Client: The target is the bacterial chaperone NapD: MPVSGVVLSCRPGKETLVAELARLVPGVEVHGALPDGQVIAVIEAASVQAEVDIASQLEQLDAVISVQVAYHNFEDVTQEGGADGTDEA

The starting antibody Fv is: VH: QVQLVQSGAEVKKPGSSVKVSCKASGGSFLRSIISWVRQAPGQGLEYLGEVYPLIDEANYNKKFKGRVTITADKSTSTAYMELSSLRSEDTAVYYCARIEKSGGYRGDEKEYWGQGTMVTVSS VL: DVVMTQSPLSLPVTLGQPASISCRSSQSLLDKNGNLFLNWFQQRPGQSPRRLIYKASNRDSGVPDRFSGSGSGTDFTLKISRVEAEDVGVYYCMQDYGELDTFGQGTKLEIK

This is the structural model for those sequences.
Amino acid sequence: MPVSGVVLSCRPGKETLVAELARLVPGVEVHGALPDGQVIAVIEAASVQAEVDIASQLEQLDAVISVQVAYHNFEDVTQEGGADGTDEA
Amino acid sequence: QVQLVQSGAEVKKPGSSVKVSCKASGGSFLRSIISWVRQAPGQGLEYLGEVYPLIDEANYNKKFKGRVTITADKSTSTAYMELSSLRSEDTAVYYCARIEKSGGYRGDEKEYWGQGTMVTVSS
Amino acid sequence: DVVMTQSPLSLPVTLGQPASISCRSSQSLLDKNGNLFLNWFQQRPGQSPRRLIYKASNRDSGVPDRFSGSGSGTDFTLKISRVEAEDVGVYYCMQDYGELDTFGQGTKLEIK
């Protein structure tokens, strides 16, 4: 089952709001907030396309400035270690 | 496409309350932020606060927090701003506005304003 | 609250000449990701406000390219390269950094 790490950018001071809104989107699990307008979440869905659709829903939240997918660590990729993805956020 | 239509002008006496509506059509009301801004005659723009319909919460300019209530009705896609204990200096045009992020990093940010509602507080 | 201070408050300009409006914030509007939370609005006589510039320098859709925004941190500028008659109105900077939005006092642009 694909799993993607994402960072939701928002206005500083709106991290709690964005976390609450993101939790209402099915398939999204909020893992925390960072200072200066960042919310860390994980998208888990049945397919890569379903994850893209969920990320698009997060982008449509007015409180969200942008959604950055930390592309790596899909279950299929981590099984082999064949992705040379160095995580850069 | 997105449209914000406000209720009509109001004449009120000091000490009373006014409630202005802002009906949204087009786009997603549920995922929006609806902001309220006022402008006294010949004066600048003043931010009152905003409502987040999805979680039914609002944030207020603390100058007005004791007198202003901002709410949303999801079933009618309508935001409301109520200002109590009216004074003559509350005479202003009241605007609702929405900034839609649907074109965020994939396109331009968008913004929409209501037509304004004149509220006159007169003895 | 973040205080926004504009200058000048009144700006008479000859048609075809450039105009420049300053805006200063009481705290930095730059976040750690490089976003600038500064917007410019135009209000023509009798109309609702209209956003011209977002994130300090990005023109909104349909805004003529004679309008440009610049600056960072606490100091920002709106420029009009050649003022046209339709540019008459009041210009506001607005910050949307943090919890509460605030506007500058406005700059009234007049021809002549």

Consultant: All structures and binding changes here are computed predictions, not observations.

Client: The first step makes VH I99L, VL N33D and VL F37L, numbering each chain sequentially. VH Ile99 grazes target Asp62, VL Asn33 hydrogen-bonds to target Gln38, and VL Phe37 rests against target Arg11, Pro12 and Ile65. Is the variant predicted to outperform the start?

Consultant: No, it underperforms by far, so the start remains the running best. No reliable pose emerges, but losing the ring's broad contact may contribute.

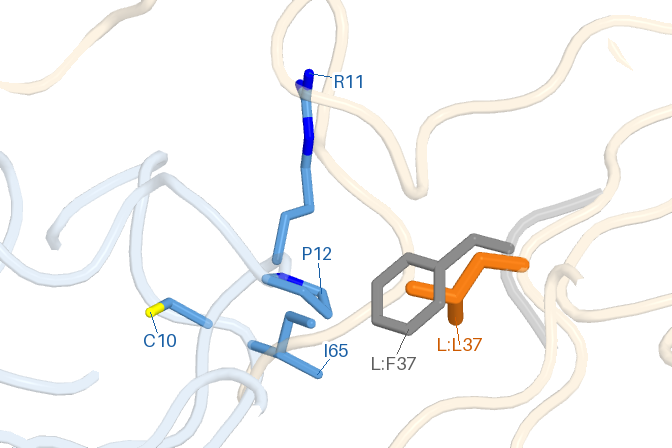
VL F37L beside target Cys10, Arg11, Pro12 and Ile65, with the old side chain gray, the new orange and the target blue. Only one of the repeated predictions is pictured each time, with dashes for its possible hydrogen bonds; the text counts only contacts that most of the models share.

Client: VH Glu57 sits near the like-charged target Glu20. VL Lys32 touches target Asp36 and makes a backbone hydrogen bond to it. Would predicted binding be better or worse after VH E57Y and VL K32R?

Consultant: Worse, apparently. Removing a repulsion while keeping a positive charge looks favorable, so the contacts don't explain this.

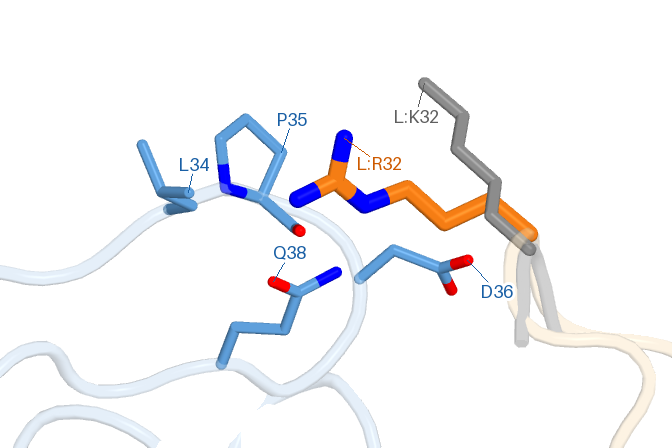
VL K32R near target Asp36 and Gln38.

Client: VH Arg98 forms a salt bridge with target Asp62, which VH Glu100 only brushes. Do VH R98N and E100K give a tighter or looser modelled binder?

Consultant: Looser. Neutral asparagine cannot keep that bridge, and the added lysine seemingly doesn't replace it.

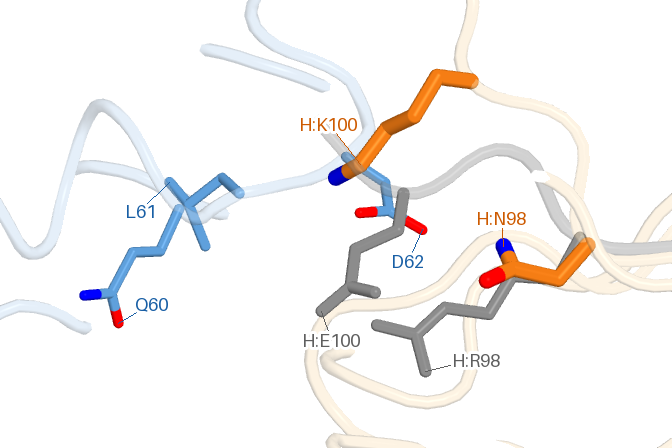
VH R98N and E100K near target Gln60, Leu61 and Asp62.

Client: VH I99L, at the fringe of target Asp62, now comes with VL F37R, replacing the ring against target Arg11, Pro12 and Ile65. Pick the word for predicted binding: stronger or weaker?

Consultant: Much weaker. Arginine may repel target Arg11, although the VH change, shared with the first step, could also hurt.

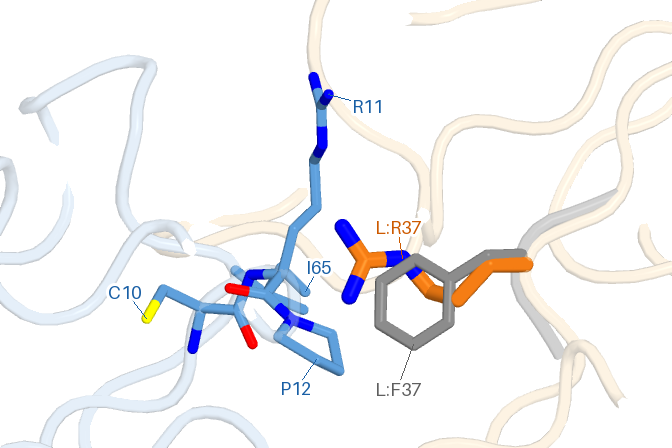
VL F37R beside target Arg11, Pro12 and Ile65.

Client: VL F37W enlarges that same ring, and VH S32K replaces a serine skimming target Asp62. Should this outperform the running best?

Consultant: No, it is predicted to underperform. Tryptophan may be too bulky here, or the lysine may be responsible.

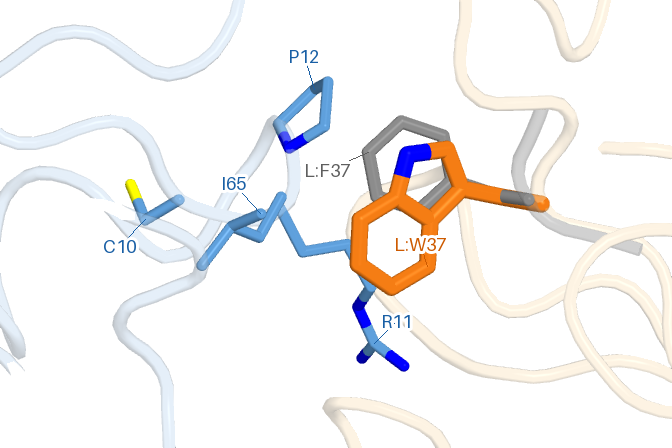
VL F37W beside target Arg11, Pro12 and Ile65.

Client: VH Glu100 hardly reaches target Asp62, while VL Asp101 makes a salt bridge with target Arg11. Better or worse after VH E100H and VL D101Q?

Consultant: Worse, by prediction. Glutamine can hydrogen-bond but offers the arginine no opposite charge, a plausible cost.

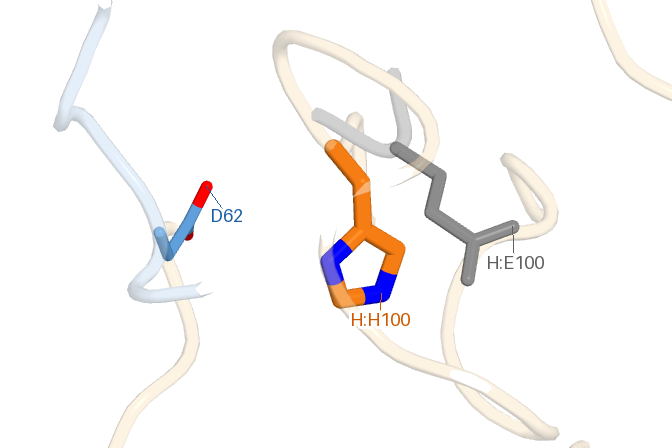
VH E100H near target Asp62.

Client: Take VH R31N, S32R and Y105T. VH Arg31 lies against target Gln60 and Leu61 and bonds backbone to backbone with target Asp62, which VH Ser32 grazes. VH Tyr105 contacts target Glu59 and Val67. Tighter or looser than the running best?

Consultant: Looser, as modelled. The shorter asparagine and threonine probably give up packing, though the changes cannot be separated.

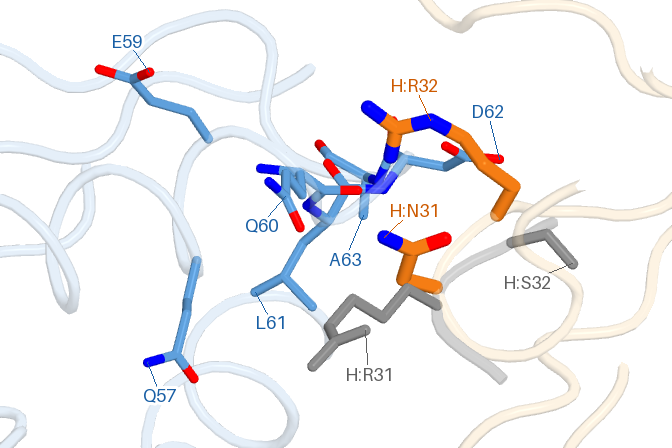
VH R31N and S32R near target Gln60, Leu61 and Asp62.

Client: VH Tyr52 hydrogen-bonds to target Lys14 and touches target Leu17. VH Leu54 meets target Leu21 and Leu24, and VL Phe37 covers target Arg11, Pro12 and Ile65. With VH Y52R, VH L54S and VL F37I, stronger or weaker?

Consultant: Far weaker in the prediction. Charged and small polar side chains likely suit those helical leucines poorly, and the VL ring goes too.

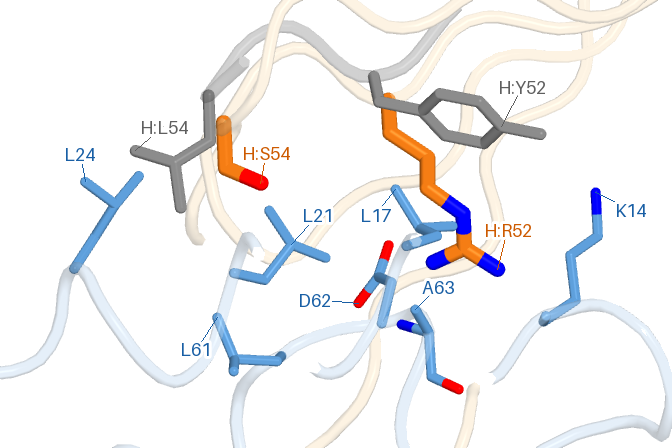
VH Y52R and L54S near target Lys14, Leu17, Leu21 and Leu24.

Client: VH Ile33 contacts target Asp62 and Ala63, with a backbone hydrogen bond to the former. VH Ile55 nestles against target Leu17, Glu20 and Leu21, and VL Asp101 pairs with target Arg11. Do VH I33P, VH I55W and VL D101E outperform the running best?

Consultant: No, predicted binding falls far short. Proline lacks a backbone amide hydrogen, tryptophan may crowd the helix, and glutamate may misplace the charge. Any could matter.

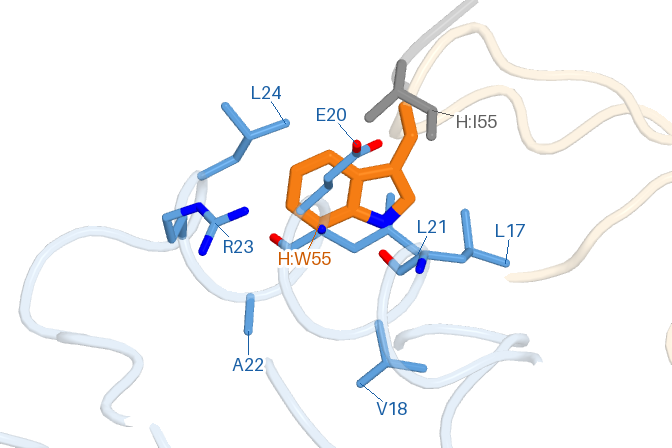
VH I55W beside target Leu17, Glu20, Leu21 and Leu24.

Client: VL Lys32 touches target Asp36, and VL Tyr97 leans on target Pro12. Better or worse after VL K32D and Y97R?

Consultant: Predicted to be worse. The aspartate may repel target Asp36, while the proline loses its aromatic partner.

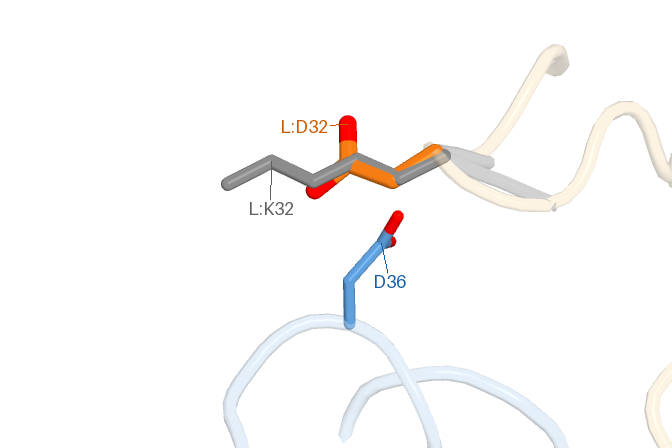
VL K32D near target Asp36.

Client: VH L54F and I55K alter the pair covering target Leu17, Glu20, Leu21 and Leu24. VL D31R replaces an acid close to target Asp36. Tighter or looser?

Consultant: Looser, as computed. Both new charges look complementary, so disturbed packing on the leucines may outweigh any attraction.

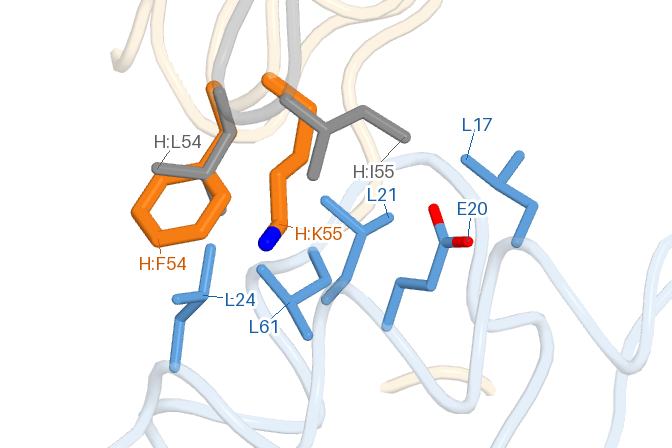
VH L54F and I55K near target Leu17, Glu20, Leu21 and Leu24.

Client: VH R98G replaces the arginine paired with target Asp62, and VL Y97P the ring on target Pro12. Stronger or weaker?

Consultant: Much weaker, the prediction says. Both contacts are presumably lost, and glycine and proline could also reshape the loops.

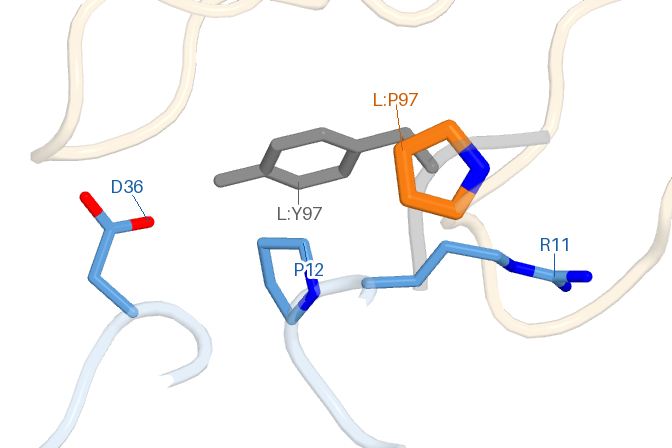
VL Y97P near target Arg11, Pro12 and Asp36.

Client: VH Ile33 sits against target Asp62 and Ala63, and VL Glu99 makes a backbone hydrogen bond to target Lys14. Would VH I33M with VL E99L outperform the running best?

Consultant: No, it is expected to underperform. Methionine may fit less well than branched isoleucine, or an acid near the lysine may be missed.

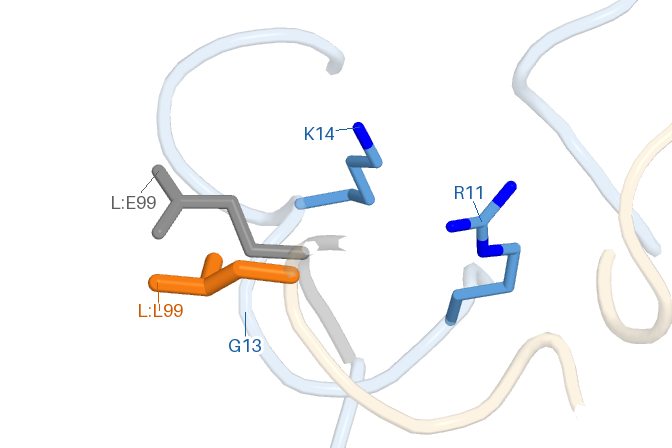
VL E99L near target Arg11, Gly13 and Lys14.

Client: VH Arg106 scarcely meets target Glu59, and VL Lys32 has its packing and backbone bond with target Asp36. Better or worse after VH R106P and VL K32S?

Consultant: Better, by prediction, and both changes enter the running best. VL Ser32 keeps the backbone bond and adds a hydrogen bond to target Asp36. VH Pro106 has no stable contact, and VH Tyr52 and VL Glu99 lose their hydrogen bonds to target Lys14. A small hydroxyl may suit the acid, or proline may steady its loop.

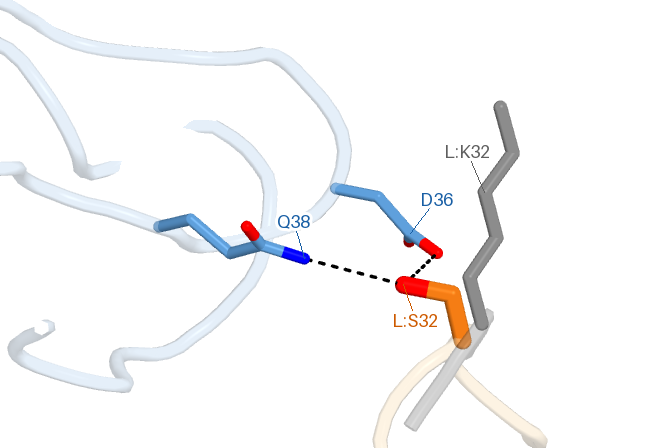
VL K32S near target Asp36 and Gln38.

Client: In that design, VH Glu100 has no lasting target contact, and VL Asp96 makes a backbone hydrogen bond to target Arg11. Tighter or looser with VH E100Q and VL D96Y?

Consultant: Tighter, as modelled, and both are carried forward. VH Gln100 hydrogen-bonds to target Arg11, and VL Tyr96 retains the backbone bond. VH Glu50 switches its salt bridge from target Lys14 to Arg11, VH Arg98 regains its bridge to target Asp62, and VH Lys101 loses a hydrogen bond to target Leu61's backbone.

Fuller engagement of target Arg11 may explain the gain. Glutamine could partner it better than the earlier lysine or histidine, though none appears as a lone change.

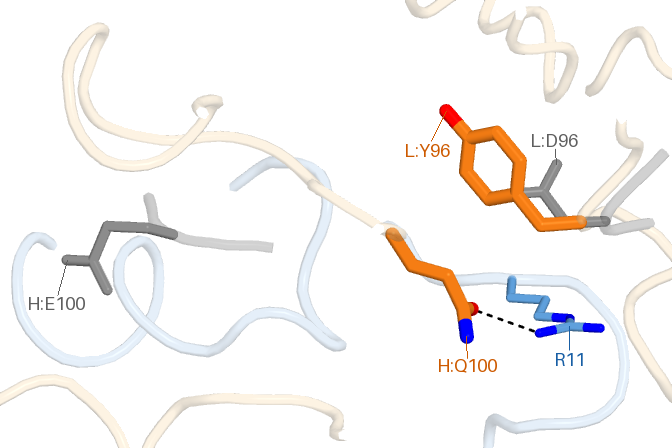
VL D96Y and VH E100Q beside target Arg11.

Client: Consider VH R31L, Y52F and G107R. VH Arg31 still meets target Gln60, Leu61 and Asp62, VH Tyr52 touches target Leu17, and VH Gly107 has no consistent contact. Stronger or weaker?

Consultant: Far weaker in the prediction, so none is kept. Without a dependable pose the cause is unclear, but replacing glycine could strain the loop, or the tyrosine hydroxyl could still matter.

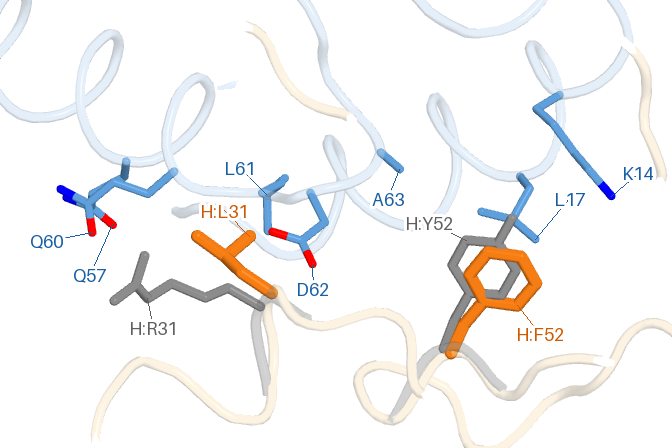
VH R31L and Y52F near target Leu17, Gln60, Leu61 and Asp62.

Client: VH Y52F, on target Leu17, now joins VH G104L and VL G98L. VH Gly104 has no settled contact, while VL Gly98 makes a backbone hydrogen bond to target Arg11. Does this outperform the running best?

Consultant: No, it is predicted to underperform greatly. Leucine may distort the backbone holding target Arg11. This step and the previous one both remove the hydroxyl and replace glycine, so neither cause is isolated.

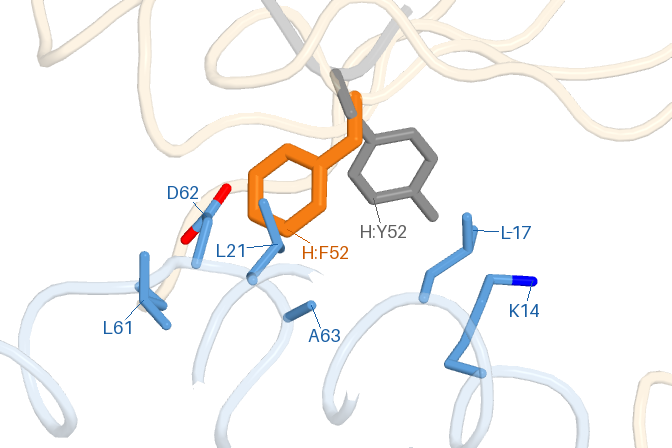
VH Y52F near target Lys14, Leu17 and Ala63.

Client: VH Leu54 contacts target Leu21 and Leu24, VH Asn59 brushes target Lys14, and VL Tyr97 rests on target Pro12. Better or worse after VH L54M, VH N59F and VL Y97W?

Consultant: Better, as computed, and all three are kept. VH Met54 holds both leucines and also reaches target Leu61, VH Phe59 meets target Leu17, and VL Trp97 stays on target Pro12. VH Glu50 recovers its bridge to target Lys14. Wider nonpolar coverage probably helps, with flexible methionine perhaps fitting where serine is too small and phenylalanine too rigid.

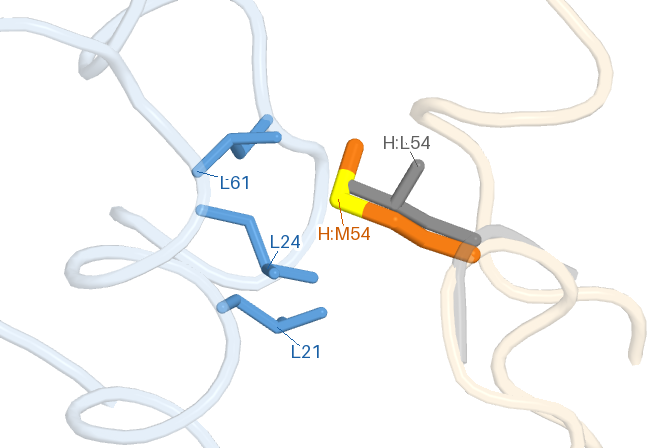
VH L54M beside target Leu21, Leu24 and Leu61.

Client: Which design is best overall?

Consultant: The one carrying VH L54M, N59F, E100Q and R106P with VL K32S, D96Y and Y97W. It is predicted to bind far better than the start, with moderate confidence in its interface: VH: QVQLVQSGAEVKKPGSSVKVSCKASGGSFLRSIISWVRQAPGQGLEYLGEVYPMIDEAFYNKKFKGRVTITADKSTSTAYMELSSLRSEDTAVYYCARIQKSGGYPGDEKEYWGQGTMVTVSS VL: DVVMTQSPLSLPVTLGQPASISCRSSQSLLDSNGNLFLNWFQQRPGQSPRRLIYKASNRDSGVPDRFSGSGSGTDFTLKISRVEAEDVGVYYCMQYWGELDTFGQGTKLEIK

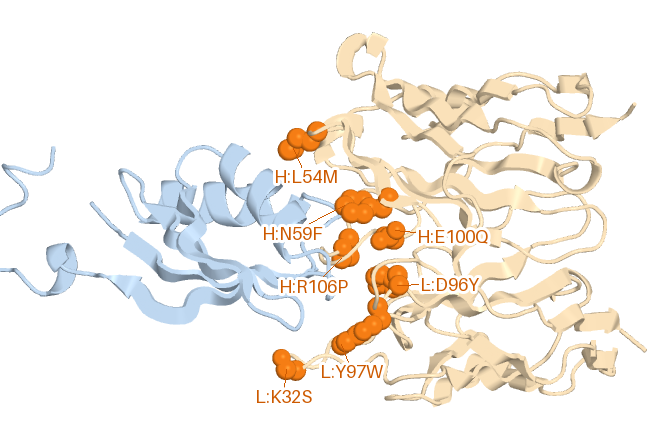
The final complex, with the target pale blue, the binder pale orange and side chains differing from the start as orange spheres.

Client: What does this target want from a binder?

Consultant: The predictions favor nonpolar cover for target Leu17, Leu21 and Leu24, from VH Tyr52, Met54, Ile55 and Phe59, and aromatic rings on target Pro12, from VL Phe37 and Trp97. They favor surrounding target Arg11 with the acids VH Glu50 and VL Asp101, the amide VH Gln100, and backbone bonds from VL Tyr96 and Gly98. Target Asp62 takes a positive partner, VH Arg98, and backbone bonds from VH Arg31 and Ile33.

Because the changes come in groups, single positions remain inferences. VL Ser32, for instance, no longer shows its bonds to target Asp36 in the final interface. Still, the predictions argue against breaking the salt bridges, replacing VL Phe37 or VH Tyr52, putting charges against the leucines, or swapping loop glycines for bulky residues.